# Tuning an antibody Fv against a Micrococcales beta-helix protein

The target was a right-handed beta helix domain-containing protein from Micrococcales, and the sequence used may be just one domain of it.

Target sequence: MDSARFERCTFIHCRWEGHFATQADIIDCVFVGRMNGCVWFGHGPDAQGSSRRNVIEGNDFTATQFTANVGWRQGFPISAQTWPQGYIPLIDGSDRKE

The site combined strand residues, including Val39, Phe41 and Arg73, with loop residues such as Phe20, Gln74 and the stretch from Tyr87 to Asp92. The binder was an antibody Fv whose heavy chain approached that stretch, while its light chain covered the surface around Phe20 and Phe41.

Starting design: VH: DVKLVESGGGLVKPGGSLKLSCAASGFTFSYYSMSWVRQTPEKRLEWVAIISGDGSETYYSDSVKGRFTISRDNAKNTLYLQMSSLKSEDTAMYYCTRSLPFNFVVDDKDYWGQGTSVTVSS VL: DIQMTQSPASLSASVGETVTITCRASGNIGYLLAWYQQKQGKSPQLLVYNALWLNDGVPSRFSGSGSGTQYSLKINSLQPEDFGSYYCQHEFRVPLTFGGGTKLEIK

A model of the two together, with the target as the first chain:
């Protein structure tokens, strides 16, 4: 549960409900299927409660069906991932590129 | 800077109606869910309703369902609350808030207006 | 529905003391919790977002902590401007319920 690393994994039709991804590195993974009821953090608490950057890059969400109940928090690295057509999660208001 | 300014509060009799407005500026209004929150005379904070950025999803607390309607006009950067069948327990300071409990998160921070007062009294 | 239990309801303290306010959620809210300060005659103001991060301009004597269902706001070395009311709110799913509030008064 503490500090996990997923590299070049494929997640097919996983149950994401109740998942709060606060302490995971996720690199070059592919996500297929419905995603609902979860939140993904770009920075999360370490074991001492301090802010830690999660390494999240190269992930392919193009085959993911997001509901409105999916959150991207604490500087989630939006531009480092590939998104489904028409789905562009926006970051903390500092990036207005469209 | 994010700015939220409520208006339209006042004194109204039980069973009456009132429409509150909230003028928003300093951010891309259509990106954000918006909420109404009220503070009772006893100083309790109660969430009232929320509307998604594009207006397609609305949710209400049980205490106002069927009586209140949240809406927005994204061309005018304005949030509304239509209140009907008002009761004495609806007496409160009503705040417009920008909060992001769902979906597309651009800015994680919540913002509040100054409030507009609603008094429901015979 | 997720209910927020905030304690204490009131608290008396002197300038320079350290105080802690707690909120317990009836279910896991995954750090999706805000802390607000309300000074008399003003609207609530955001202190802490996502449970742990200070809003811009909030002094470092404030800190948020917690996880899962248990969260705290700590104020080190109280200053005169810190007296007022404090509220937590979860932001995970509707209804977006608040804690009952804590009134922090000068001893």

Binder residues carry H: or L: for the heavy or light chain, and target residues have no prefix. Numbering is sequential along each chain, not by an antibody scheme. All structures and binding effects here, however plausible, were computed rather than measured. Each trial was compared with the reference, the best design up to that point.

## Trial 1: H:Val106Asp and L:Gly30Pro

This pair was predicted to weaken binding severely. In CDR-H3, H:Val106 had packed against Leu90 and Asp92 and shared backbone hydrogen bonds with them, while L:Gly30 in CDR-L1 only grazed Phe20 and Phe41. The variant could not be placed reliably. A carboxylate beside Asp92 might have been repelled, or proline might have strained the light-chain loop.

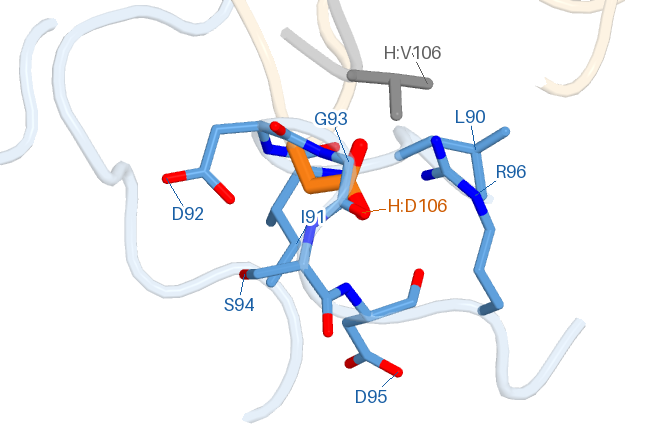
H:Val106Asp laid onto the earlier pose near Leu90, Asp92 and Asp95, with the old side chain gray, the new one orange and target residues blue. Only one of the repeated predictions is pictured each time, with dashes for its possible hydrogen bonds; the description keeps to bonds found in a majority of the models.

## Trial 2: H:Val106Ile and L:Tyr31Trp

The double mutant came out behind in the prediction. Isoleucine kept the branched, nonpolar character of H:Val106, whereas tryptophan enlarged a CDR-L1 ring that had rested on Thr22 and Pro45. Either might have crowded the interface, but no dependable model emerged to show which.

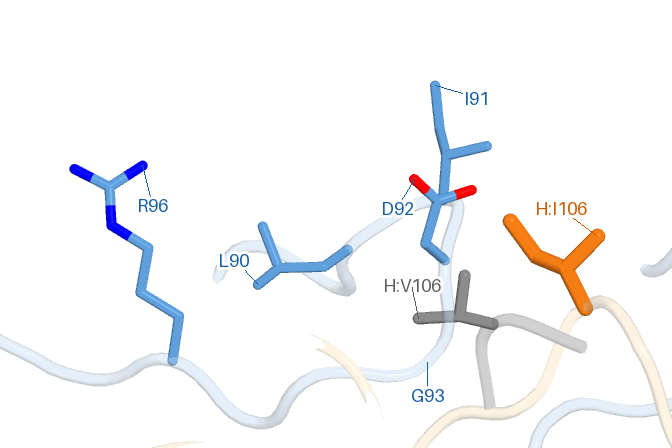
H:Val106Ile beside Leu90, Ile91 and Asp92.

## Trial 3: L:Trp53Phe

The calculation disfavored L:Trp53Phe. The CDR-L2 tryptophan had lain against Gln74, and a smaller ring may have covered it less well in this arrangement. The variant's position was too uncertain to confirm that.

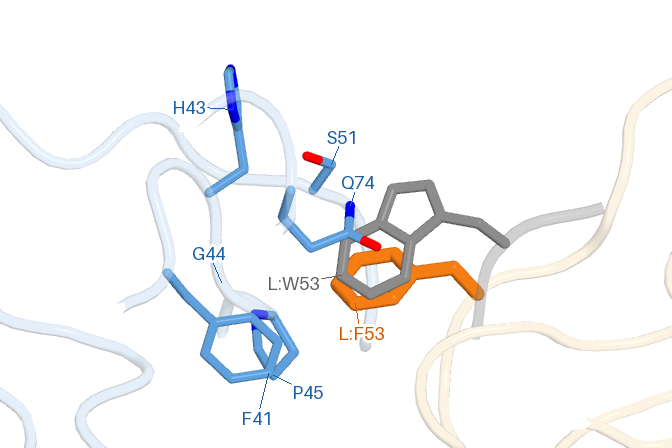
L:Trp53Phe near Pro45, Ser51 and Gln74.

## Trial 4: H:Glu57Asn and L:Tyr31Trp

Together these gave a large predicted loss. H:Glu57 in CDR-H2 had only brushed Ala68, and asparagine shortened it and removed its charge. L:Tyr31Trp again altered the ring on Thr22 and Pro45. With no trustworthy complex, their effects could not be separated.

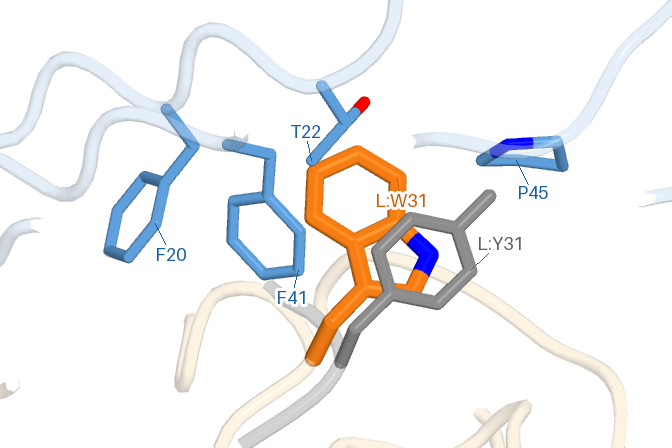
L:Tyr31Trp among Phe20, Thr22, Phe41 and Pro45.

## Trial 5: H:Val106Ile

Alone, H:Val106Ile left predicted binding essentially unchanged, and it was not kept. Isoleucine packed against Ile91 and Asp92 but lacked valine's backbone hydrogen bonds. Elsewhere, H:Tyr31 gained contact with Ile91 and Asp92, and H:Phe104 with Trp72, perhaps compensating. This implicated L:Tyr31Trp, alone or in combination, in the loss in trial 2.

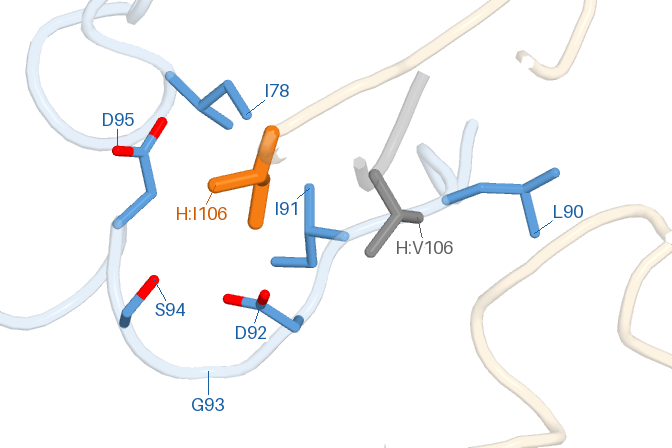
H:Val106Ile near Ile78, Leu90, Ile91 and Asp92.

## Trial 6: H:Asp107Glu and L:Tyr49Trp

These mutations were predicted to diminish binding sharply. H:Asp107 in CDR-H3 had lightly touched Asp92 and Gly93, and the framework residue L:Tyr49 had just reached Gln74. Both replacements were larger and may have disturbed the loops, but such faint contacts explained little, and the variant had no reliable placement.

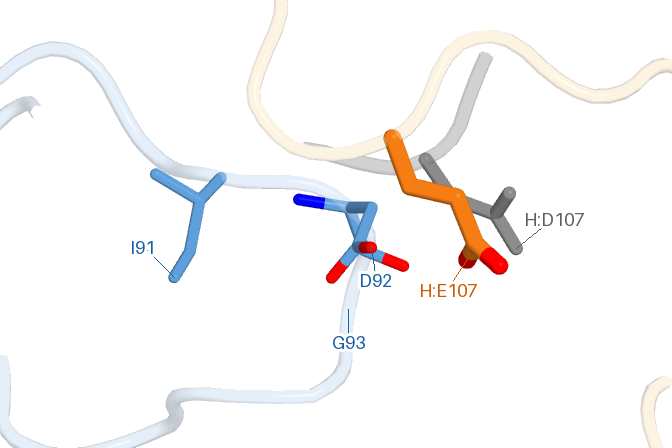
H:Asp107Glu laid onto the earlier pose beside Ile91, Asp92 and Gly93.

## Trial 7: L:Leu32Trp

L:Leu32Trp was strongly disfavored by the calculation. The CDR-L1 leucine had nestled against Val39, Phe41 and Arg73, a setting suited to a medium-sized aliphatic side chain. A rigid indole was probably too bulky, although no convincing complex was obtained.

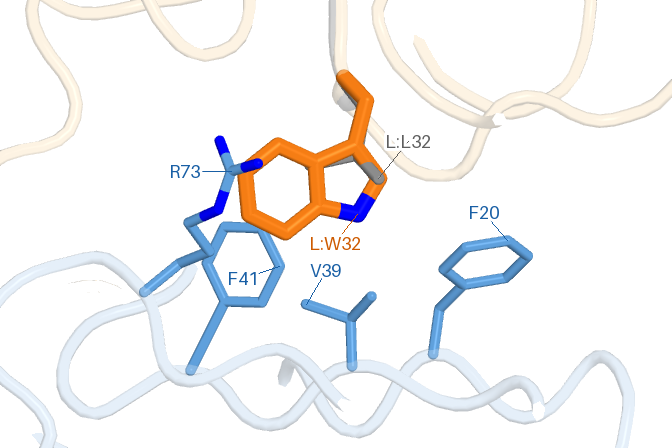
L:Leu32Trp laid onto the earlier pose among Phe20, Val39, Phe41 and Arg73.

## Trial 8: L:Leu52Gly

A large predicted loss followed L:Leu52Gly. This CDR-L2 leucine had covered the nonpolar ring of Pro45. Glycine offered no side chain for that job and may also have loosened the loop, leaving the binding geometry unresolved.

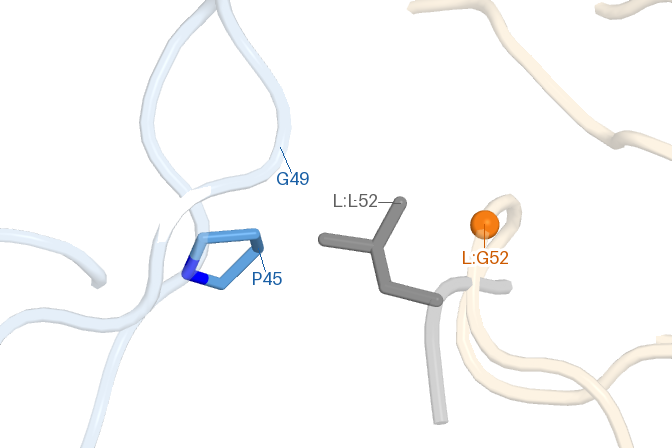
L:Leu52Gly near Pro45 and Gly49.

## Trial 9: L:Asn28Asp

L:Asn28Asp came out far behind in the prediction. The neutral CDR-L1 amide had rested against Phe20. Aspartate is nearly the same shape, so the cost of placing charge against an aromatic ring was a plausible cause, though the new contacts could not be established.

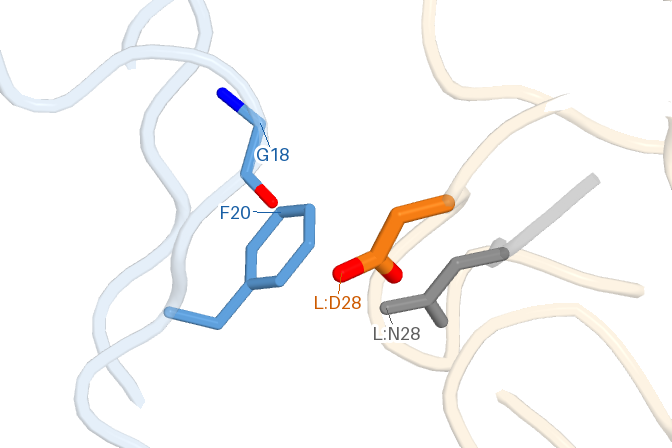
L:Asn28Asp beside Gly18 and Phe20.

## Trial 10: H:Phe104Gln and L:Trp53Phe

This pair was predicted to strengthen binding and became the reference. In CDR-H3, H:Phe104 had simply packed against Tyr87. Glutamine retained that contact, hydrogen-bonded to the backbone of Ile88, and paired its own backbone with that of Leu90. L:Phe53 still met Gln74 and also reached Ser51. The binder shifted, bringing H:Thr28 into hydrogen bonding with Asp92 and H:Tyr31 against the same residue.

Because L:Trp53Phe alone had been disfavored, the glutamine probably drove the gain, its amide satisfying exposed backbone as a phenyl ring cannot. It was never tested alone, however, and both mutations were carried forward.

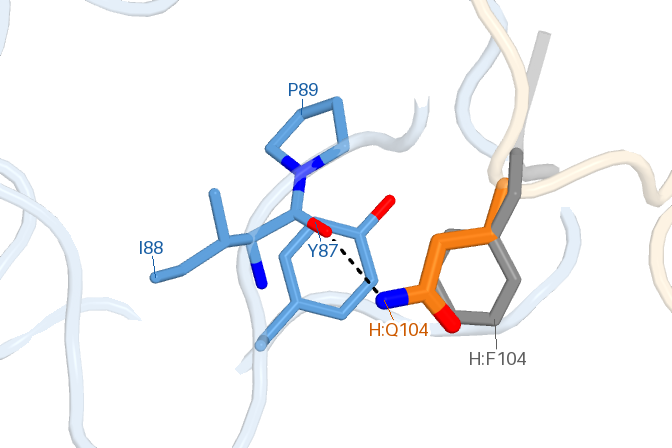
H:Phe104Gln alongside Tyr87, Ile88 and Pro89.

## Trial 11: H:Tyr32Ile and H:Leu100Ile

The two isoleucines were predicted to weaken binding greatly. H:Tyr32 in CDR-H1 had packed against and hydrogen-bonded to Asp92, while H:Leu100 in CDR-H3 lay against Arg73. Losing the hydroxyl or moving the leucine's branch point could each have mattered, and the uncertain model distinguished neither.

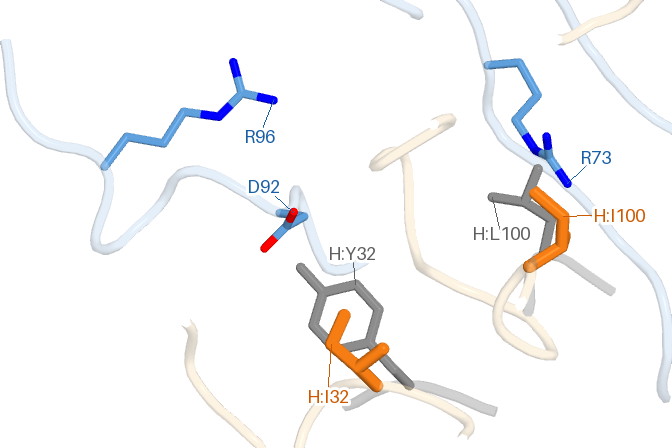
H:Tyr32Ile and H:Leu100Ile near Arg73, Asp92 and Arg96.

## Trial 12: H:Glu57Asn

By itself, H:Glu57Asn produced a large predicted loss. The glutamate's marginal contact with Ala68 did not explain this, and the variant could not be positioned with confidence. The result did suggest that this mutation had contributed in trial 4.

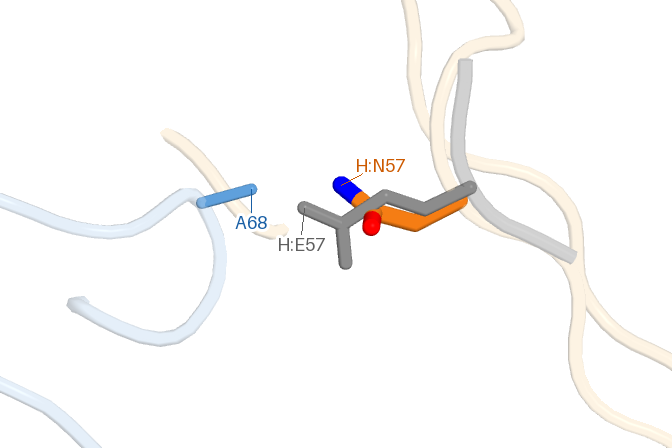
H:Glu57Asn laid onto the earlier pose near Ala68.

## Trial 13: H:Val106Ile and L:Tyr31Trp

On the current reference, this pair fell far behind in the prediction. H:Val106 had by now settled against Trp72, Gly75 and Ile78, with a backbone hydrogen bond to Leu90. Isoleucine merely grazed Leu90, the binder moved, and H:Thr28 and H:Tyr31 lost their contacts with Asp92. L:Trp31 still lay on Thr22 and Pro45. The visible damage was on the heavy-chain side, suggesting a pocket too snug for isoleucine, but the tryptophan could also have caused the shift.

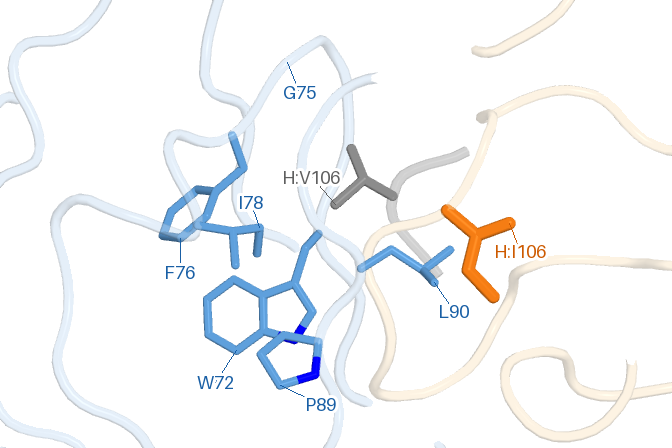
H:Val106Ile among Trp72, Gly75, Phe76, Ile78 and Leu90.

## Trial 14: H:Pro101Leu

H:Pro101Leu was predicted to boost binding substantially and joined the reference. The CDR-H3 proline had made no consistent target contact, and leucine only just reached Asn69, while H:Val105 lost its packing on Leu90. These contacts did not account for the gain. Releasing proline's backbone constraint may have let the loop seat itself better.

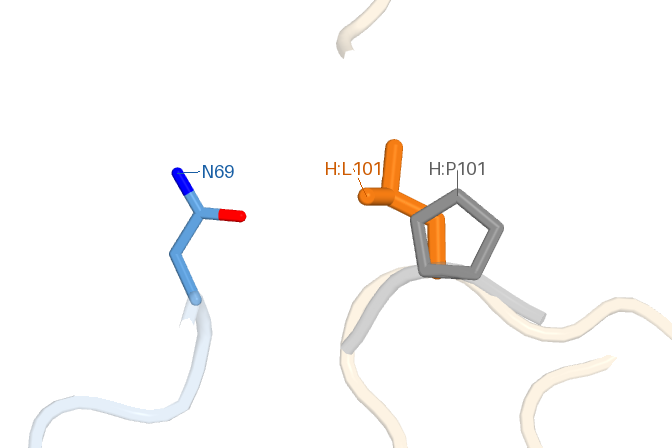
H:Pro101Leu near Asn69.

## Trial 15: H:Phe102Tyr

The calculation disfavored H:Phe102Tyr. The CDR-H3 phenylalanine had rested on Asn69. Tyrosine touched both Ala68 and Asn69, and H:Val105 regained Leu90, so the added packing did not explain the loss. The hydroxyl, which showed no hydrogen bond to the target, may have been costly to desolvate.

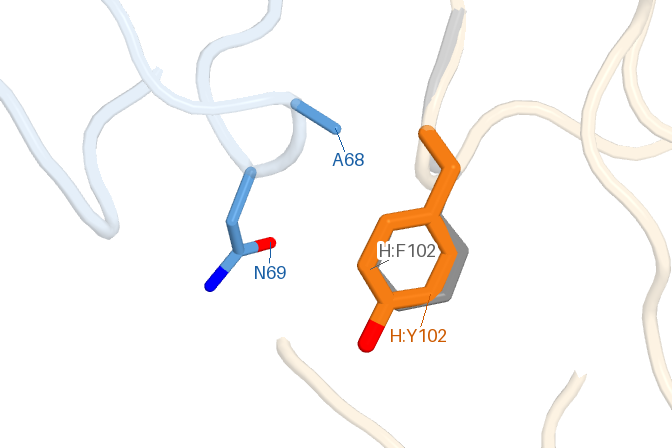
H:Phe102Tyr beside Ala68 and Asn69.

## Trial 16: H:Asp107Tyr and L:Tyr31Phe

This combination was predicted to diminish binding markedly. H:Asp107 had shared backbone hydrogen bonding with Trp72, although its charge sat near Asp95. Tyrosine removed that possible repulsion but added bulk, while L:Tyr31Phe took the hydroxyl from the ring on Thr22 and Pro45. No reliable complex emerged, and neither mutation could be singled out.

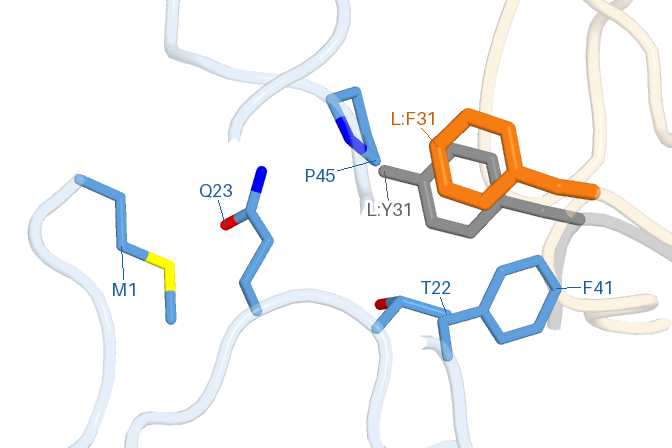
L:Tyr31Phe near Thr22, Gln23, Phe41 and Pro45.

## The resulting design

The best design overall came from trial 14 and carried H:Pro101Leu, H:Phe104Gln and L:Trp53Phe. It came out far ahead of the start in the prediction, with a confidently modelled interface.

Final design: VH: DVKLVESGGGLVKPGGSLKLSCAASGFTFSYYSMSWVRQTPEKRLEWVAIISGDGSETYYSDSVKGRFTISRDNAKNTLYLQMSSLKSEDTAMYYCTRSLLFNQVVDDKDYWGQGTSVTVSS VL: DIQMTQSPASLSASVGETVTITCRASGNIGYLLAWYQQKQGKSPQLLVYNALFLNDGVPSRFSGSGSGTQYSLKINSLQPEDFGSYYCQHEFRVPLTFGGGTKLEIK

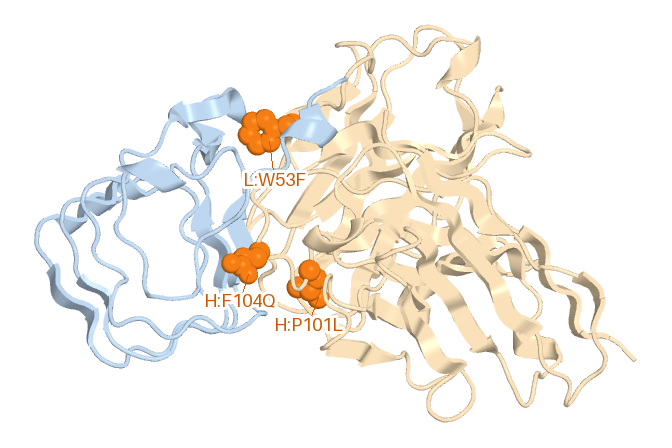
The whole final complex, with the target pale blue, the binder pale orange and side chains differing from the start as orange spheres.

## What the target wants from a binder

The predictions favored a CDR-H3 that paired with exposed target backbone: H:Gln104 with Ile88 and Leu90, H:Val106 with Leu90, H:Asp107 with Trp72, and H:Asp108 with Gln74. That went with an amide at H:104, a compact nonpolar residue at H:106, leucine over proline at H:101, and phenylalanine over tyrosine at H:102.

Target charges had complementary partners in the model. H:Thr28 and H:Tyr32 hydrogen-bonded to Asp92, and H:Arg98 formed a salt bridge with Asp95. Arg73 was held by a salt bridge from L:Glu91, a hydrogen bond from L:Asn50 and packing from H:Leu100.

On the light chain, the predictions favored leucine at L:32 against Val39 and Phe41, leucine at L:52 over Pro45, and neutral asparagine at L:28 beside Phe20, which L:Phe92 also covered. Tyrosine was the safest choice at L:31, although its replacements were only tried in pairs.

The calculations argued against bulk at L:32, glycine at L:52, negative charge at L:28 and asparagine at H:57. Acid at H:106 and larger residues at H:107 were also suspect, on paired evidence alone. Extra contact did not reliably bring a predicted gain, and residues that scarcely met the target could still matter greatly.